The target was a response regulator receiver domain-containing protein from Bradyrhizobium.

Target sequence: MSAAIRVLVVDDEALICSFIEDALCDGGFEACSVHSGEVALSTFRDGREGCRALLTDVNLGSGISGWELARQIREITPGFPVIYMTSASAPDWKSQSVDGSVLIEKPFTPAQLAAAVSQLLDTGLSPG

Starting minibinder sequence: PSFAEQAAAVRRSIRRKERGIRLLKEEIAKRKREIRREGNGATKRRMERVLATFMGIFANFVRDFKENLPASLRRERELLEMARRQ

All structures and binding changes described here were predicted by a model, not observed in experiments.

## Variant 1: V50R

The predicted effect of V50R, in the binder's second helix, was positive. Val50 had made no lasting contact with the target, whereas arginine formed salt bridges with the target's loop residues Asp12 and Glu13. A long, positive side chain probably suited this acidic pair, and the variant became the incumbent.

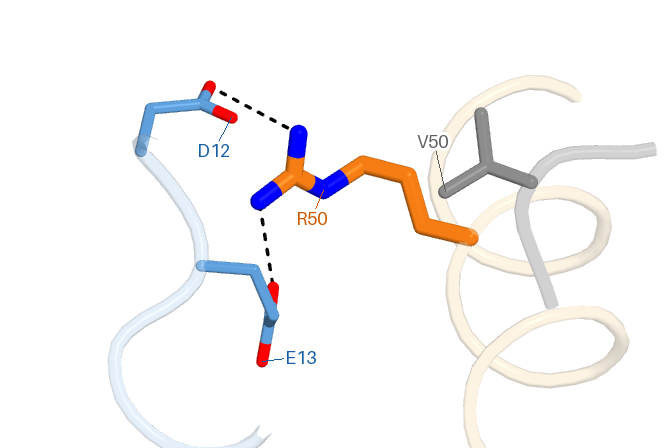
V50R beside target Asp12 and Glu13, with the old side chain in gray, the new one in orange and target residues in blue. These views use one predicted model apiece and draw its polar contacts as dashes; some don't hold up in repeat predictions, and the text doesn't count them.

## Variant 2: L24G

With L24G in the first helix, the modelled interaction got much stronger. Leucine had rested against target Leu15 and Phe19; glycine only grazed Leu15, and binder Leu23 now lay against that residue. Removing bulk may have let the helix settle more comfortably, although the contacts alone did not explain so large a gain. The substitution was carried forward.

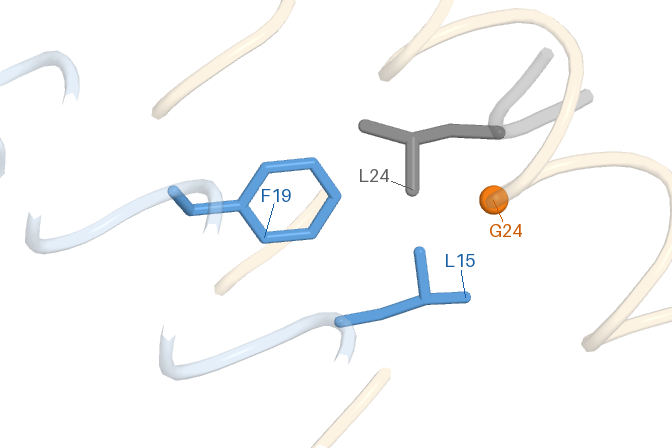
L24G with target Leu15 and Phe19.

## Variant 3: K17Q

K17Q, in the first helix, was expected to hurt binding and was not kept. Lysine had leaned on target Asp22 and formed a salt bridge with Asp26, while neutral glutamine hardly reached either. This acidic stretch of target helix appeared to prefer a positive partner.

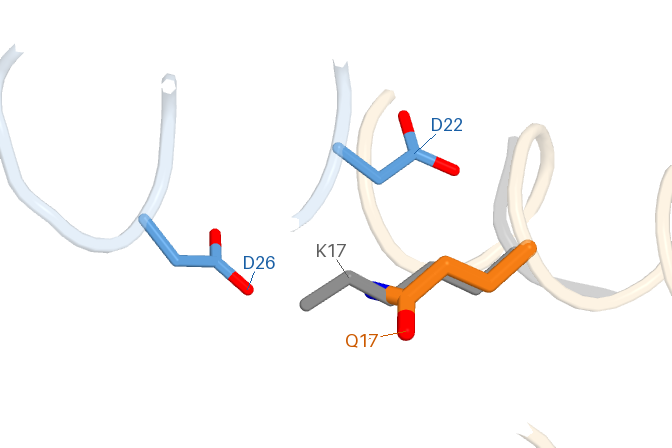
K17Q near target Asp22 and Asp26.

## Variant 4: G20L and F61V

Together, G20L and F61V were predicted to stabilize the complex, and both entered the incumbent. In the first helix, Gly20 had only brushed target Phe19, but leucine covered Ser18, Phe19 and Asp22. In the second, Val61 retained target Phe19 while giving up the phenylalanine's contacts with Ala23, Phe108 and Pro110. Binder Lys17 also gained a salt bridge to target Asp22. The added packing may have outweighed the losses, but neither substitution was tested alone.

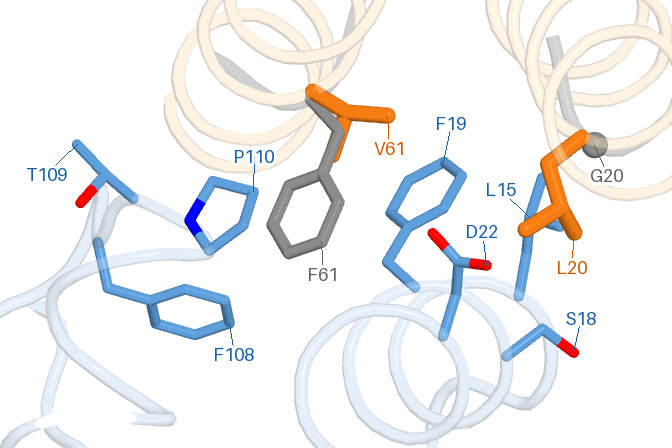
G20L and F61V among target Leu15, Ser18, Phe19, Asp22, Phe108, Thr109 and Pro110.

## Variant 5: F58D

F58D left predicted binding about the same, so the incumbent stayed. The second-helix phenylalanine had sat against target Phe19, which aspartate scarcely touched. The ring may have been dispensable because binder Leu20, Phe54, Ile57 and Val61 also surrounded that residue.

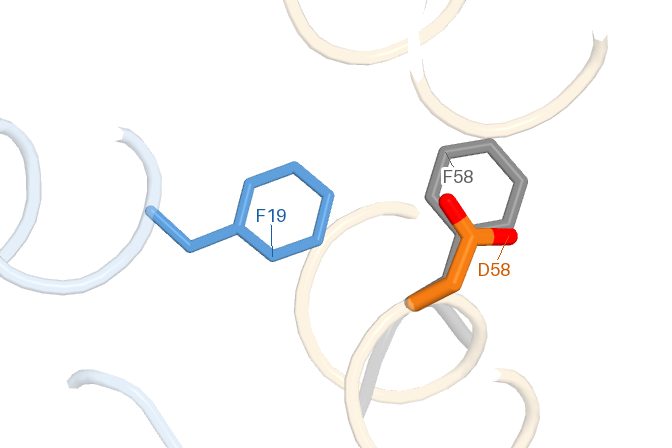
F58D next to target Phe19.

## Variant 6: D64S

The predicted effect of D64S, in the second helix, was neutral, and it was not adopted. Serine preserved the contact with target Pro110 and removed a negative charge near target Asp26. The lack of benefit suggested that this repulsion cost little.

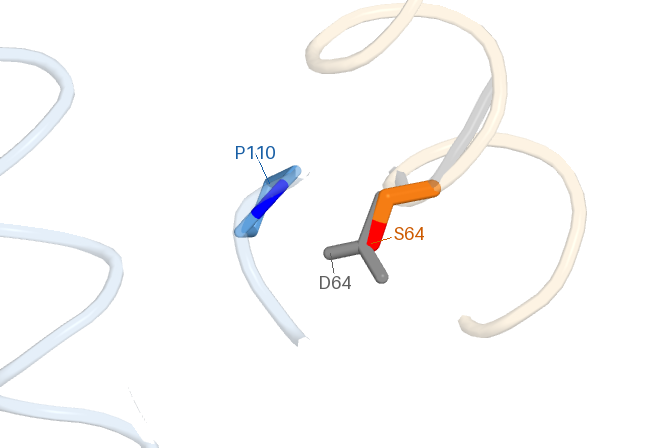
D64S alongside target Pro110.

## Variant 7: R50K

By the model, the R50K variant was about as likely to bind as the incumbent. Lysine held the salt bridge to target Asp12 but lost arginine's bridge and packing with Glu13. A positive charge reaching this loop seemed to be enough, though Arg50 remained in the design.

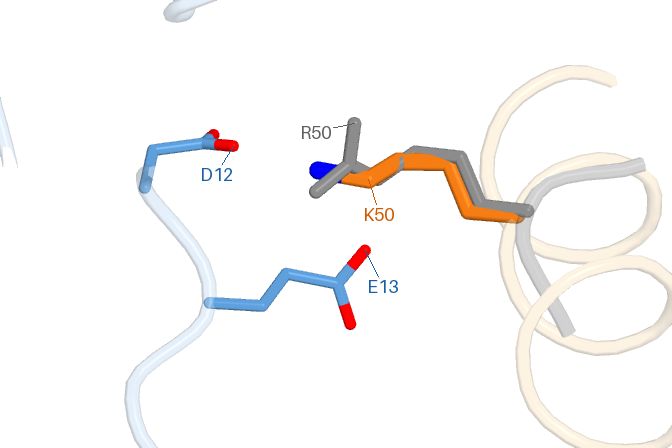
R50K with target Asp12 and Glu13.

## Variant 8: L23I

L23I, in the first helix, made no appreciable difference to the modelled interaction. Both side chains lay against target Leu15, suggesting that this hydrophobic contact tolerated either branching pattern. The incumbent kept leucine.

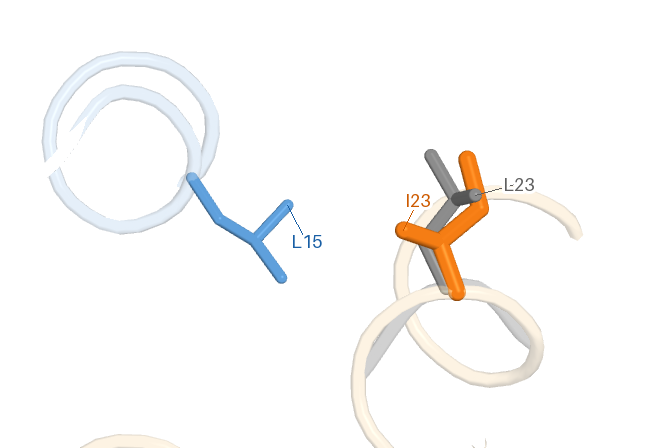
L23I beside target Leu15.

## Variant 9: L20P and N60S

Combining L20P with N60S was predicted to destabilize the complex severely, and neither was retained. Pro20 touched target Phe19 but no longer Ser18 or Asp22, and binder Lys17 lost its hold on Asp22 as well. In the second helix, Ser60 reproduced asparagine's hydrogen bond to the target's Phe108 backbone and its contact with Thr109. Proline, which disrupts helical hydrogen bonding, was therefore the likelier cause, though it was not isolated.

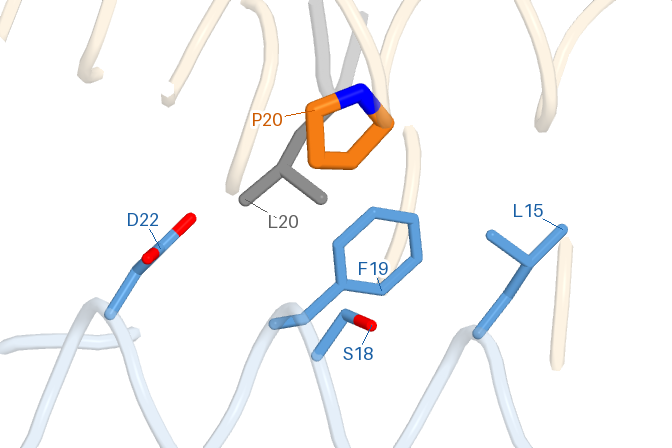
L20P facing target Leu15, Ser18, Phe19 and Asp22.

## Variant 10: R16P and D64H

With R16P and D64H, the modelled interaction got far weaker, and the incumbent stood. Proline removed the salt bridge from binder Arg16 to target Asp22 and may have distorted the first helix. His64 still met target Pro110, without aspartate's negative charge near Asp26. Since serine had been tolerated at position 64, suspicion fell mainly on the proline, although histidine could have contributed.

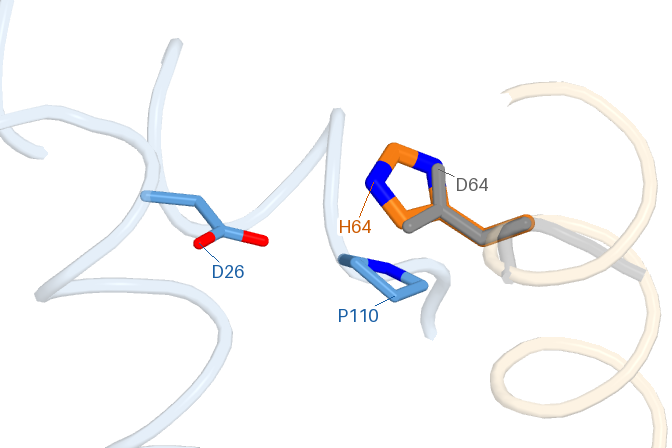
D64H near target Asp26 and Pro110.

## Variant 11: I57L

I57L, in the second helix, was expected neither to help nor to hurt, and it was set aside. Like isoleucine, leucine fitted against target Lys106, Pro107 and Phe108, but it reached Ile16 in place of Phe19. One hydrophobic contact apparently compensated for the other.

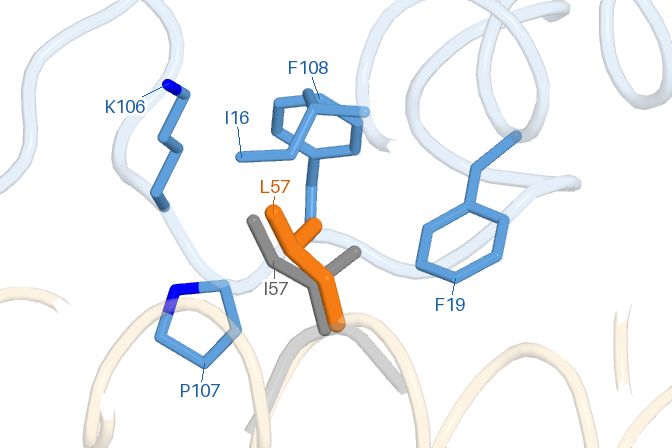
I57L among target Ile16, Phe19, Lys106, Pro107 and Phe108.

## Variant 12: F58Y and D64N

The second-helix pair F58Y and D64N left predicted binding essentially unchanged and did not displace the incumbent. Tyr58 maintained the contact with target Phe19, while Asn64 stayed against Pro110 and shed the charge near Asp26. This agreed with the tolerance both positions had shown individually.

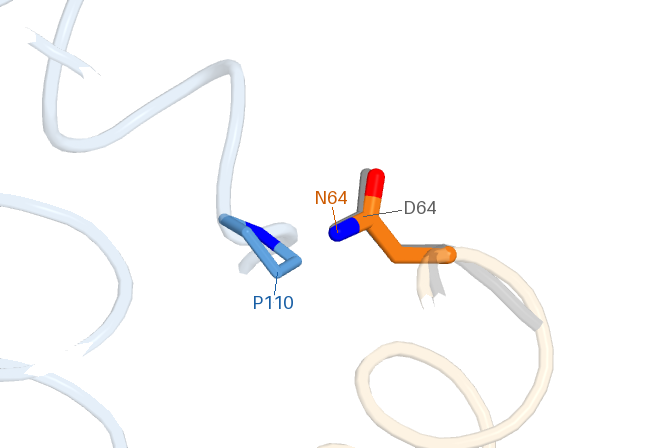
D64N beside target Pro110.

## Variant 13: A42V

A42V had a negligible predicted effect and was not carried forward. Neither alanine nor valine at this second-helix position made a persistent target contact, so the extra bulk presumably had nothing to engage.

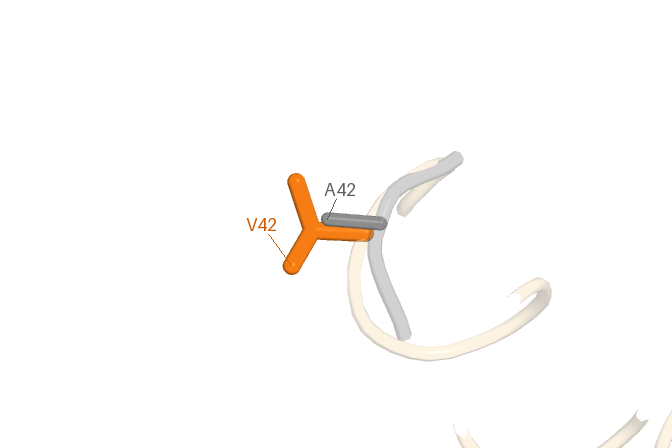
A42V, with no target residue close enough to be drawn.

## Variant 14: K17Q and F54Y

The variant carrying K17Q and F54Y was much less likely to bind, by the model, and was dropped. Gln17 replaced lysine's salt bridges to target Asp22 and Asp26 with hydrogen bonds. In the second helix, Tyr54 kept phenylalanine's contacts with target Leu15, Ile16 and Phe19, but brought a polar hydroxyl to that hydrophobic patch. K17Q alone had been unfavorable on an earlier incumbent. The larger loss here could have reflected the hydroxyl, the additional salt bridge that Lys17 now had to lose, or both.

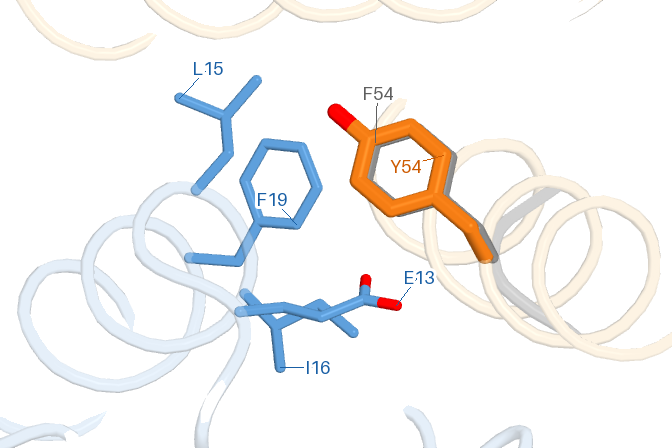
F54Y with target Glu13, Leu15, Ile16 and Phe19.

## Variant 15: R37E

After R37E, in the first helix, the modelled interaction was about as strong as before. Neither side chain engaged the target consistently, which probably explained why a charge reversal was tolerated. The incumbent retained arginine.

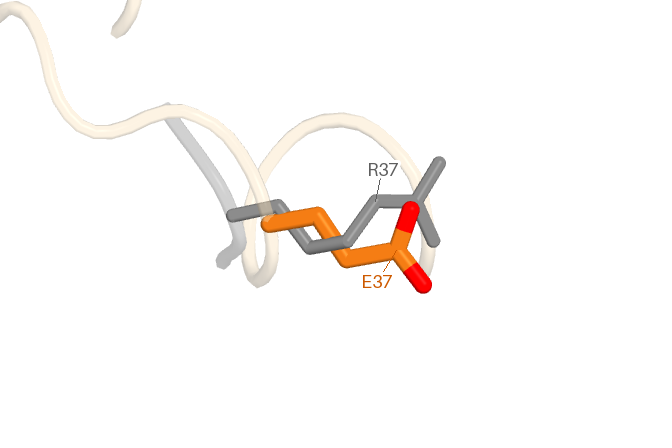
R37E, with no target residue near enough to appear.

## Variant 16: G56F and D64Y

For G56F with D64Y, both in the second helix, the predicted effect was negative, and neither was kept. Phe56 pressed against target Pro107, which glycine had only skimmed, and Tyr64 remained on Pro110. Binder Asn60 also gained contact with Pro107 but lost its hydrogen bond to the target's Phe108 backbone. Meanwhile, binder Thr53 parted from target Lys106, and binder Ile57 from Phe108. The added bulk may have shifted the helix along this surface, though either ring could have been responsible.

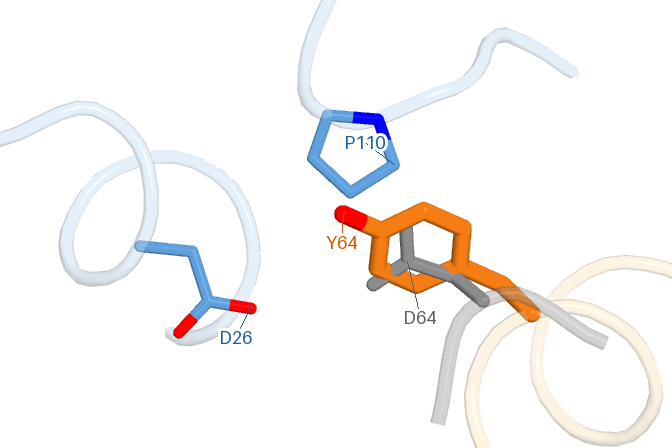
D64Y near target Asp26 and Pro110.

## Variant 17: I57L and V61Y

Pairing I57L with V61Y left the complex's predicted stability about the same, and the incumbent held. Leu57 again exchanged target Phe19 for Ile16. Tyr61 preserved valine's contact with Phe19 and added packing and a hydrogen bond with target Asp22, while binder Leu20 lost contact with that aspartate. The gains and losses may have cancelled.

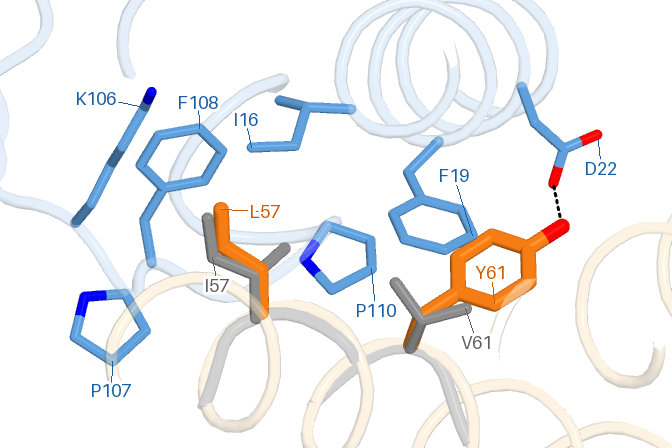
I57L and V61Y among target Ile16, Phe19, Asp22, Lys106, Pro107, Phe108 and Pro110.

## What the predictions favored

The best design overall was variant 4, which carried G20L, L24G, V50R and F61V. By the model, it was far more likely to bind than the starting design, and its interface was predicted with confidence.

Final sequence: PSFAEQAAAVRRSIRRKERLIRLGKEEIAKRKREIRREGNGATKRRMERRLATFMGIFANVVRDFKENLPASLRRERELLEMARRQ

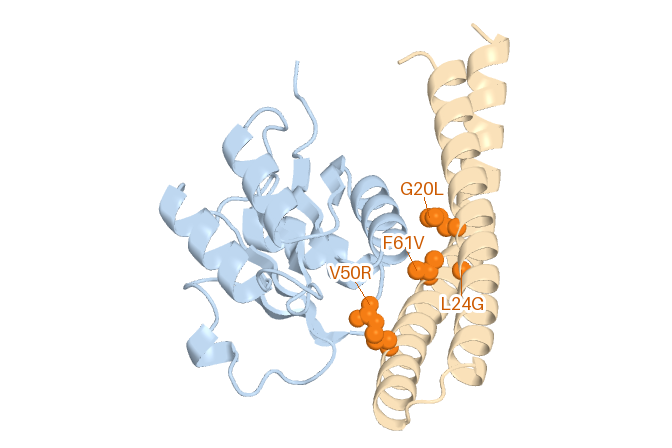
The whole final complex, with the target in pale blue, the binder in pale orange and side chains that differ from the start as orange spheres.

The predictions favored a hydrophobic center flanked by positive charges. Binder Leu20, Leu23, Phe54, Ile57 and Val61 covered the target's Leu15, Ile16 and Phe19 patch, with leucine and isoleucine interchangeable at positions 23 and 57. Glycine was much preferred to leucine at position 24. On one flank, binder Arg16 and Lys17 met the target's Asp22 and Asp26 patch. On the other, binder Arg31 paired with target Glu13, and either arginine or lysine at position 50 reached Asp12. Binder Thr53, Ile57 and Asn60 held the target segment from Lys106 to Thr109, with the polar side chain at position 60 bonding to its backbone.

Binder positions 37, 42, 58 and 64 accepted some changes without predicted benefit. The model disfavored neutralizing Lys17. On the less direct evidence of paired substitutions, it also argued against proline at positions 16 and 20, tyrosine at 54, and large rings at 56 and 64 together.